# A minibinder against an LC3 gamma-like protein

The target is the metazoan microtubule-associated protein 1 light chain 3 gamma-like protein.

Target sequence: MPPYEKSMEVMPFKQRKCLATRKDEVCTIRSKFPNKLPVIVERYLREKKLPLLDKSKFLVPNELTLGQFVSLLRSKIALEASQALYLLVSGKNMSCLSASMGEVYSQFRDPDGFLYMTYASQDMFG

Starting binder: MKKFSLWELLKIDTEEDKEEFLDEYEDFMDEEILRILRRMSAKEFSRLIVRFFENKSENGVIYYDDEEYDDYEIEEFFEFAKEEFLKNQ

Predicted structure:
């Protein structure tokens, strides 16, 4: 496979789906799951140590803490206890693990209705 | 086997959506279960779908994608529907 095609496989959700499609999905999700938050989690584009998630979409309860969500992500990536995982939203490292996902969503949600998060190892913050 | 995304299941909302889905996948399910599903309203069918996703959740978190590479998802839904019907008798 040419390298260009491989780059297409890691294309960010916002680049793969038009705004109308993304808004329609949020509307559908909110109708069926009014108490869950639609979240997109993607690997930092230049991340080299952490594997890709096999899926990118999460519906998350309002009350779930950021720490609980990080623990879930670590299990989905199959990270060992010694491996660092950092979540970024709007370029900021999300360090307050006691914050609820509802609070994070309220503050940082995209105009399309999704909350976008990026994960990386500490080595990528240089 | 046809590929099926969990997102395609979530998009089912109207009677037309339900009937189109059931027509497409009728060969993959027990005739008794198919008859039961066809008799459901779209609203009841949508609630069944929601319960299926909650059953797959971890700590209330549902993990999914808009592309599907594994036909087992559709069979899992039909098995779930069968169990829900038997449980509600």
């Amino acid at each position: 496979m040419p390298p260009y095609e491989k780059s297409m496989e890691v294309m960010p959700f916002k680049q793969r789906k038009c705004l109308a499609t993304r808004k329609d999905e949020v509307c559908t999700i909110r109708s069926k799951f009014p108490n869950k938050l639609p979240v997109i989690v993607e690997r930092y584009l230049r991340e080299k140590k952490l594997p890709l998630l096999d899926k990118s979409k999460f519906l998350v309860p309002n009350e779930l803490t950021l720490g609980q969500f990080v623990s879930l992500l670590r299990s989905k990536i199959a990270l060992e206890a010694s491996q660092a995982l950092y979540l970024l939203v709007s370029g900021k490292n999300m360090s307050c693990l006691s914050a609820s996902m509802g609070e994070v969503y309220s503050q940082f949600r995209d105009p399309d209705g999704f909350l976008y998060m990026t994960y990386a190892s500490q080595d990528m913050f240089g | 086997m046809k590929k099926f995304s969990l997102w395609e299941l979530l998009k089912i909302d109207t009677e037309e959506d339900k009937e189109e889905f059931l027509d497409e996948y009728e060969d993959f399910m027990d005739e008794e279960i198919l008859r039961i599903l066809r008799r459901m309203s779209a609203k009841e069918f949508s609630r069944l779908i929601v319960r299926f996703f909650e059953n797959k959740s971890e700590n209330g978190v549902i993990y999914y994608d808009d592309e599907e590479y594994d036909d087992y998802e559709i069979e899992e839904f039909f098995e779930f529907a069968k169990e829900e019907f038997l449980k509600n008798q």

Every structure and effect described here comes from computational prediction rather than measurement.

## The first helix and its neighbours

We begin with Lys3Arg. In this variant, the predicted interaction with the target is strengthened. Neither side chain makes a lasting contact from this loop, but elsewhere binder Leu10 gains a backbone hydrogen bond to target Lys32, binder Tyr63 settles against target Asp54, and binder Glu73 forms a salt bridge with target Lys55. The benefit is presumably indirect. Arg3 enters the working design.

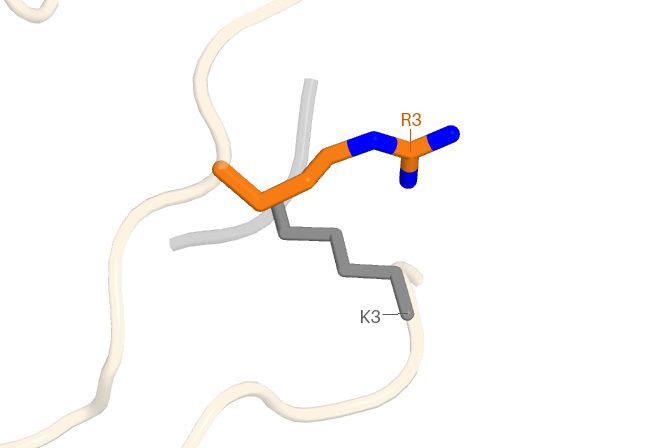
Lys3Arg, with the old side chain gray and the new one orange; target residues, blue in close-ups, are too distant to be drawn here. In every panel, a dashed line is a polar contact in that particular model; some don't hold up in repeat predictions, and the text doesn't count them.

The next step is Leu10Asp, in the first helix. Basically, it pushes predicted binding downward. The leucine lies against target Phe33, whereas the aspartate hydrogen-bonds to target Thr28, and binder residues 10, 12 and 13 all lose their links to target Lys32. A small, charged group is probably a poor replacement for hydrocarbon beside an aromatic ring, so Leu10 stays.

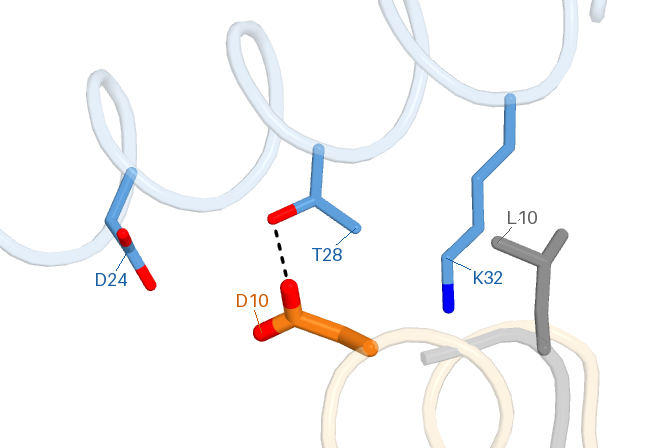
Leu10Asp near target Asp24, Thr28 and Lys32, with the old binder laid onto the new pose.

After Trp7Lys and Tyr64Trp, the binder is expected to lose affinity relative to the working design. Binder Trp7 rests on target Glu25 and Thr28, while the lysine finds no stable partner. On the binder's strand, Trp64 keeps the backbone pairing with target Lys57 and reaches target Ile29, but gives up the tyrosine's hydrogen bond to target Glu25 and its contact with target Phe58. Either mutation could be responsible, and neither is kept.

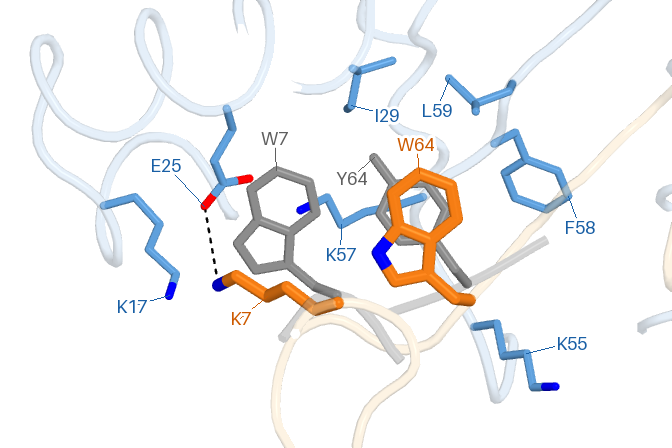
Tyr64Trp and Trp7Lys, with target residues including Glu25, Ile29, Lys57 and Phe58.

In the Asp13Phe variant, the modelled interaction is about preserved. This loop position loses its salt bridge to target Lys32, while binder Trp7 shifts from target Glu25 and Thr28 onto Phe33. The bridge may be dispensable, or the repacking may compensate. The working design retains Asp13.

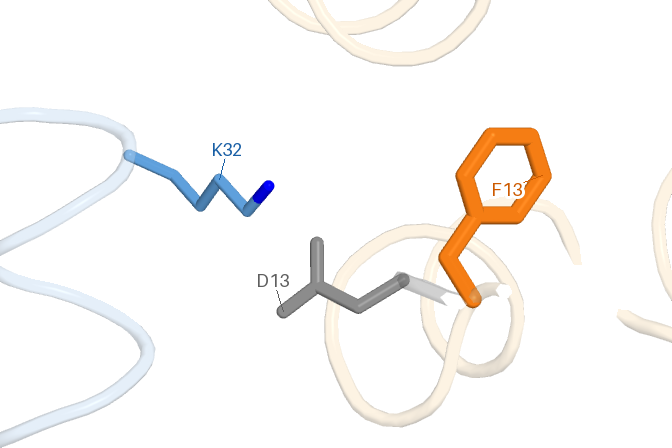
Asp13Phe beside target Lys32.

## The strand and its flanking loops

Together, Phe53Tyr, Asp65Leu and Glu67Tyr push computed binding downward. Either ring at position 53, in the fourth helix, sits against target Phe33. Beyond the strand, however, binder Asp65 leans on target Lys55 and binder Glu67 pairs with target Arg16, and their replacements only graze the target. Binder Tyr64 also loses its hydrogen bond to target Glu25. Removing two acids beside a basic surface is a plausible cause, though not an isolated one. All three mutations are dropped.

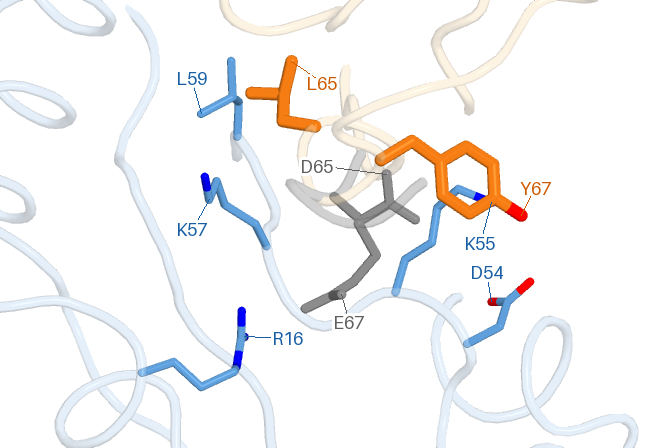
Glu67Tyr and Asp65Leu near target Arg16, Asp54, Lys55 and Lys57.

After Ile12His, Glu58Ile and Gly60Thr, all in loops, predicted affinity falls below that of the working design. Position 12 loses its backbone hydrogen bond to target Lys32. Binder Ile58 still touches target Leu72 but cannot replace the glutamate's salt bridge to target Lys76. Binder Thr60 keeps the backbone hydrogen bond to target Lys36 and adds contact with target Pro61. The extra packing apparently does not offset the other changes, and the set is discarded.

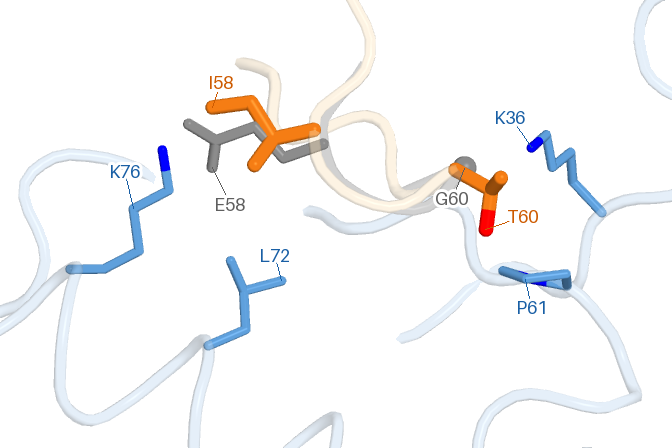
Gly60Thr and Glu58Ile with target Lys36, Pro61, Leu72 and Lys76.

In the Glu58Arg variant, the predicted interaction is weakened. The glutamate packs against target Leu72 and pairs with target Lys76, whereas the arginine merely brushes target Leu72 and Ser75. Losing that packing while bringing a positive charge toward a lysine is the likely problem. Glu58 stays.

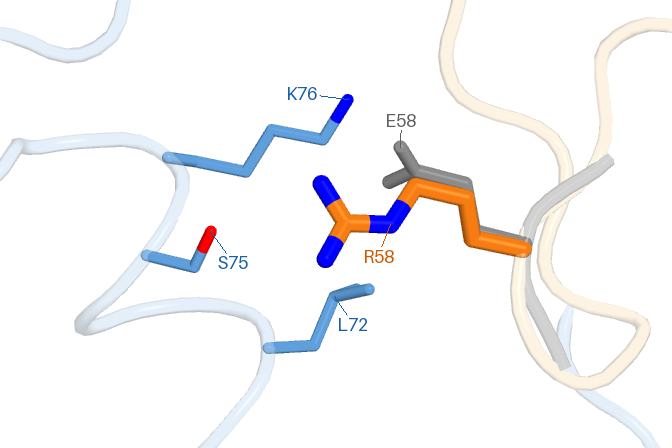
Glu58Arg beside target Leu72, Ser75 and Lys76.

The next step combines Tyr63Glu and Leu86Lys, and pushes predicted binding upward. On the strand, the glutamate gives up the tyrosine's hydrogen bonds to target Asp54 and the Lys55 backbone, but still lies against target Lys55, Phe58 and Lys76, now with a salt bridge to Lys76. Position 86, in the fifth helix, has no persistent contact either way. An acid between two lysines is the more obvious explanation, although the mutations are not tested separately. Both join the working design.

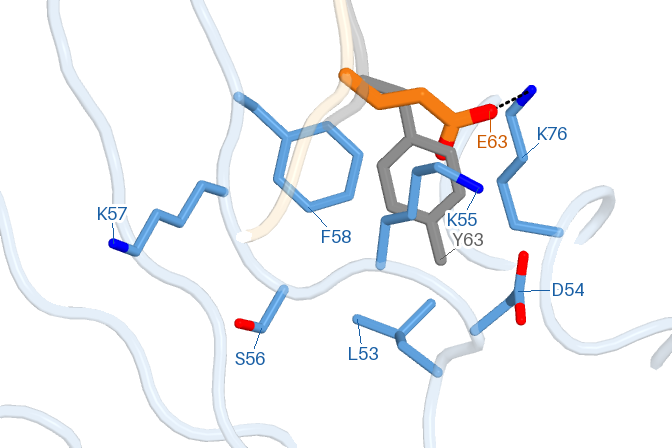
Tyr63Glu among target residues including Asp54, Lys55, Phe58 and Lys76.

After Val50Met and Tyr64Glu, the binder shows a large loss in predicted affinity. In the fourth helix, methionine touches target Lys32 and Phe33 just as valine does. Binder Glu64 retains only the backbone pairing with target Lys57, losing the hydrogen bond to target Glu25 and the packing against target Ile29, Lys57 and Leu59. I suspect the missing ring and an acid placed near target Glu25, but the methionine may contribute. Neither is carried forward.

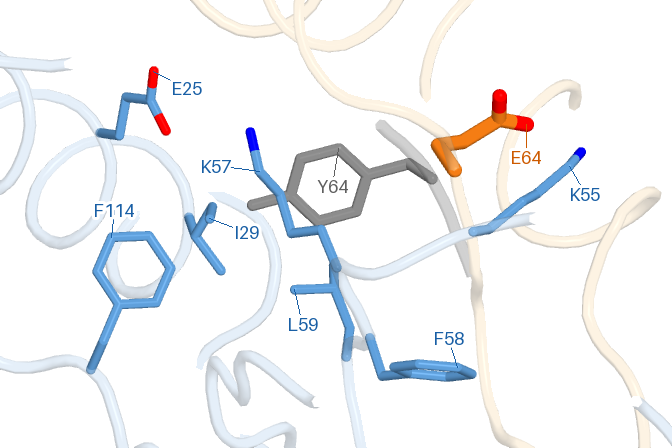
Tyr64Glu with target residues including Glu25, Ile29, Lys57 and Leu59.

With Val61Met and Asp66Trp, on either side of the strand, the modelled interaction is weakened. The methionine keeps the valine's contacts with target Phe58, Val60 and Leu72 and extends to Phe69 and Lys76. The tryptophan forfeits the aspartate's salt bridges to target Arg16 and Lys57 and only skims target Ile29 and Leu59. The lost charge pairing may outweigh the wider packing, and the working design is unchanged.

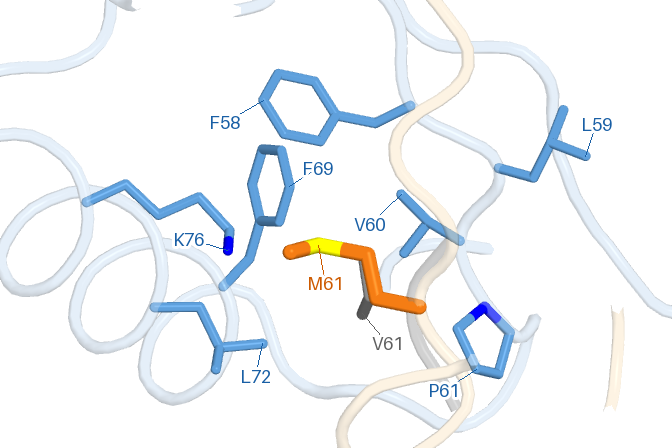
Val61Met among target residues including Phe58, Val60, Phe69 and Leu72.

## The outer helices and the interface rim

Basically, Glu31Lys moves predicted binding neither way. This position in the third helix has no regular target partner with either charge, which fits the outcome. Binder Asp13 regains the salt bridge to target Lys32 that lapsed with Tyr63Glu and Leu86Lys, to no evident benefit. Glu31 is retained.

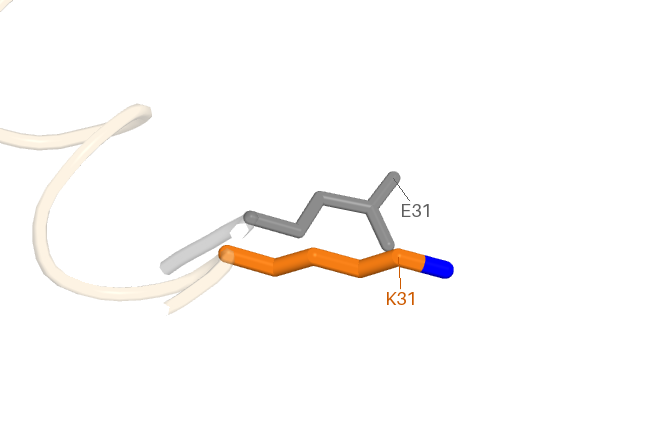
Glu31Lys, with no target residue near enough to be drawn.

After Asp13Glu and Glu73Lys, affinity is expected to drop relative to the working design. Either acid at position 13 makes only glancing contact with target Lys32 here. The charge reversal in the fifth helix removes a salt bridge to target Lys55, which also loses contact with binder Leu6. That reversal looks the likelier cause, and both mutations are left behind.

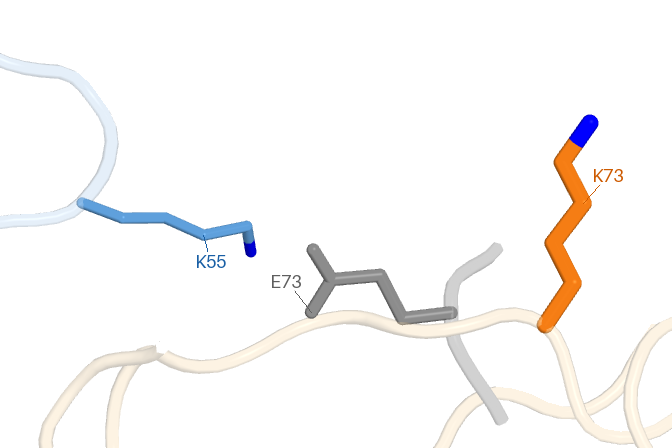
Glu73Lys and target Lys55.

In the variant with Glu58Met and Glu67Gln, the computed interaction is roughly preserved. Salt bridges to target Lys76 and Arg16 disappear, but binder Met58 still packs against target Leu72, binder Gln67 finds target Met8 and Glu9, and binder Glu54 gains a bridge to target Lys36. Neither replaced acid seems essential when other contacts are available. The working design keeps both glutamates.

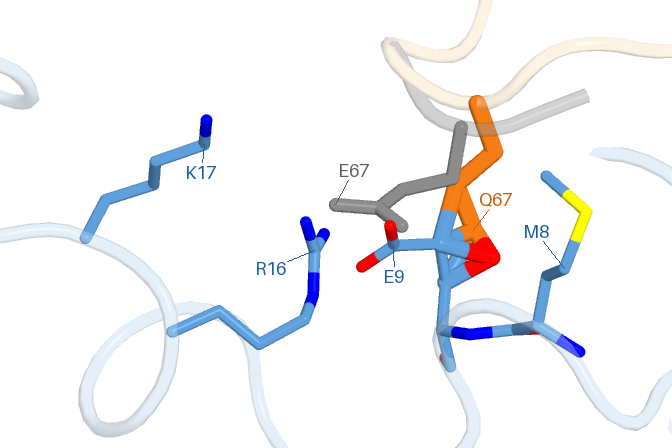
Glu67Gln near target Met8, Glu9, Arg16 and Lys17.

## Along the target from Glu25 to Lys36

Ile12Asp, Ile62Phe and Asp65Tyr together push predicted binding far downward. Position 12 loses its backbone hydrogen bond to target Lys32, and binder Trp7 comes away from target Glu25 and Thr28. On the strand, binder Phe62 keeps the isoleucine's contacts with target Phe33, Lys36 and Leu59, while binder Tyr65 stays on target Lys55 and adds a hydrogen bond to target Asp54. The bulkier ring at 62 or the altered loop charges might fit poorly, but the contacts do not account for so large a fall. None is kept.

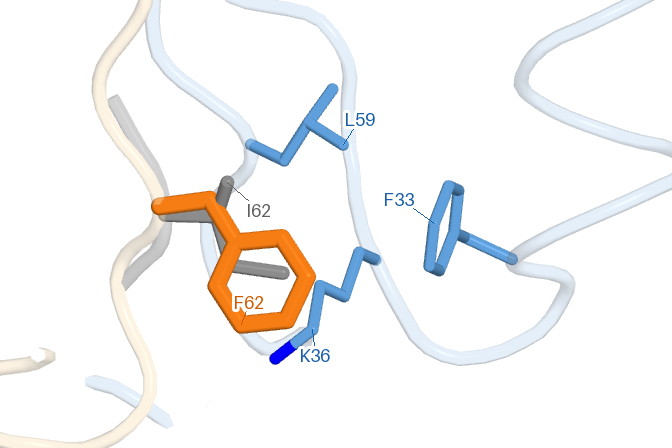
Ile62Phe with target Phe33, Lys36 and Leu59.

After Trp7Val, Glu76Lys and Lys82Leu, the binder shows a predicted gain in affinity over the working design. The tryptophan spans target Glu25, Thr28 and Ile29, while the valine touches only Glu25. Nearby, binder Lys11 now pairs with target Asp24 and rests on target Thr28, and binder Leu10 packs against target Lys32. A smaller residue may let the first helix settle differently. Binder positions 76 and 82, in the fifth helix, make no sustained contact but could act indirectly. All three are adopted.

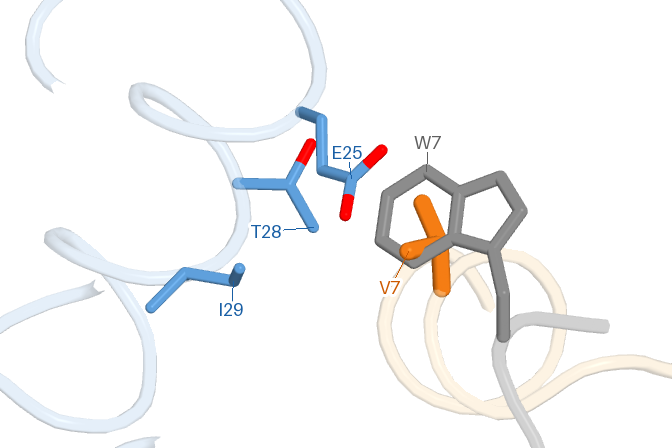
Trp7Val beside target Glu25, Thr28 and Ile29.

In the variant with Glu54Phe and Gly60Pro, the predicted interaction is greatly weakened. In the fourth helix, binder Phe54 still meets target Phe33 but loses the salt bridge to target Lys36. The proline keeps the glycine's backbone hydrogen bond to that lysine, yet binder Leu10, Val50 and Glu58 lose packing against target Phe33, Lys32 and Leu72, respectively. Since an earlier working design manages without this salt bridge, proline's restricted backbone may be distorting the loop, though the pair cannot be separated. Neither is retained.

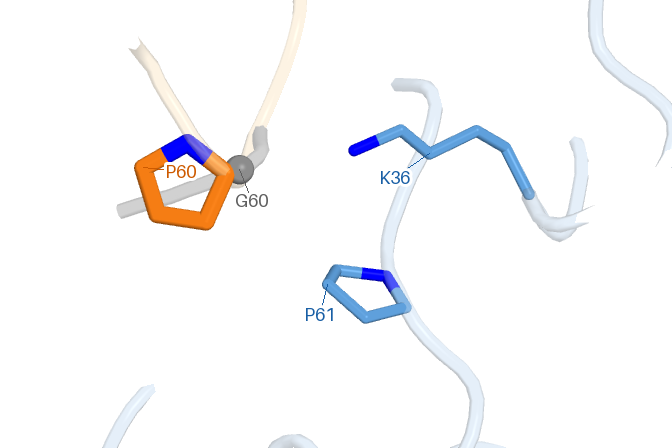
Gly60Pro near target Lys36 and Pro61.

## The whole interface

The best design carries Lys3Arg, Trp7Val, Tyr63Glu, Glu76Lys, Lys82Leu and Leu86Lys. It is predicted to bind far better than the starting binder, and its interface is modelled with confidence.

Final binder: MKRFSLVELLKIDTEEDKEEFLDEYEDFMDEEILRILRRMSAKEFSRLIVRFFENKSENGVIEYDDEEYDDYEIEKFFEFALEEFKKNQ

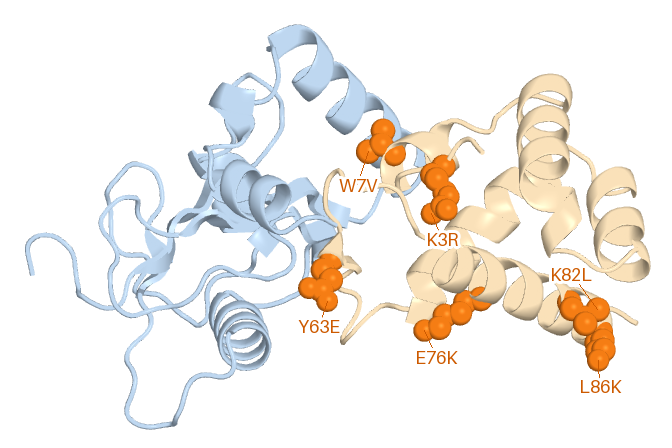
The final complex, with the target pale blue, the binder pale orange and the side chains that differ from the start as orange spheres.

The predictions favor a binder strand whose Ile62 and Tyr64 pair with the backbone of target Leu59 and Lys57. Tyrosine at 64 offers both a ring for packing and a hydroxyl for target Glu25. Binder Val61 covers target Phe58 and Leu72, while binder Leu10, Val50 and Ile62 gather aliphatic side chains around target Phe33. A small hydrophobic residue suffices at binder position 7.

Around this core, the predictions mostly favor acids facing the target's basic residues: binder Glu63 and Glu58 toward target Lys76, binder Glu54 toward target Lys36, and binder Asp65 and Asp66 toward target Lys55, Arg16 and Lys57. Binder Lys11 supplies the opposite charge for target Asp24. Not every bridge appears necessary, since variants lacking those from binder positions 13, 58 and 67 can hold level.

The clearest things to avoid in the binder are aspartate at 10 and arginine at 58, each unfavorable on its own. With less certainty, because the mutations come in groups, the predictions also argue against replacing binder Gly60 or Tyr64, enlarging Ile62, putting bulky uncharged residues at 65 or 66, and reversing the charge at 73.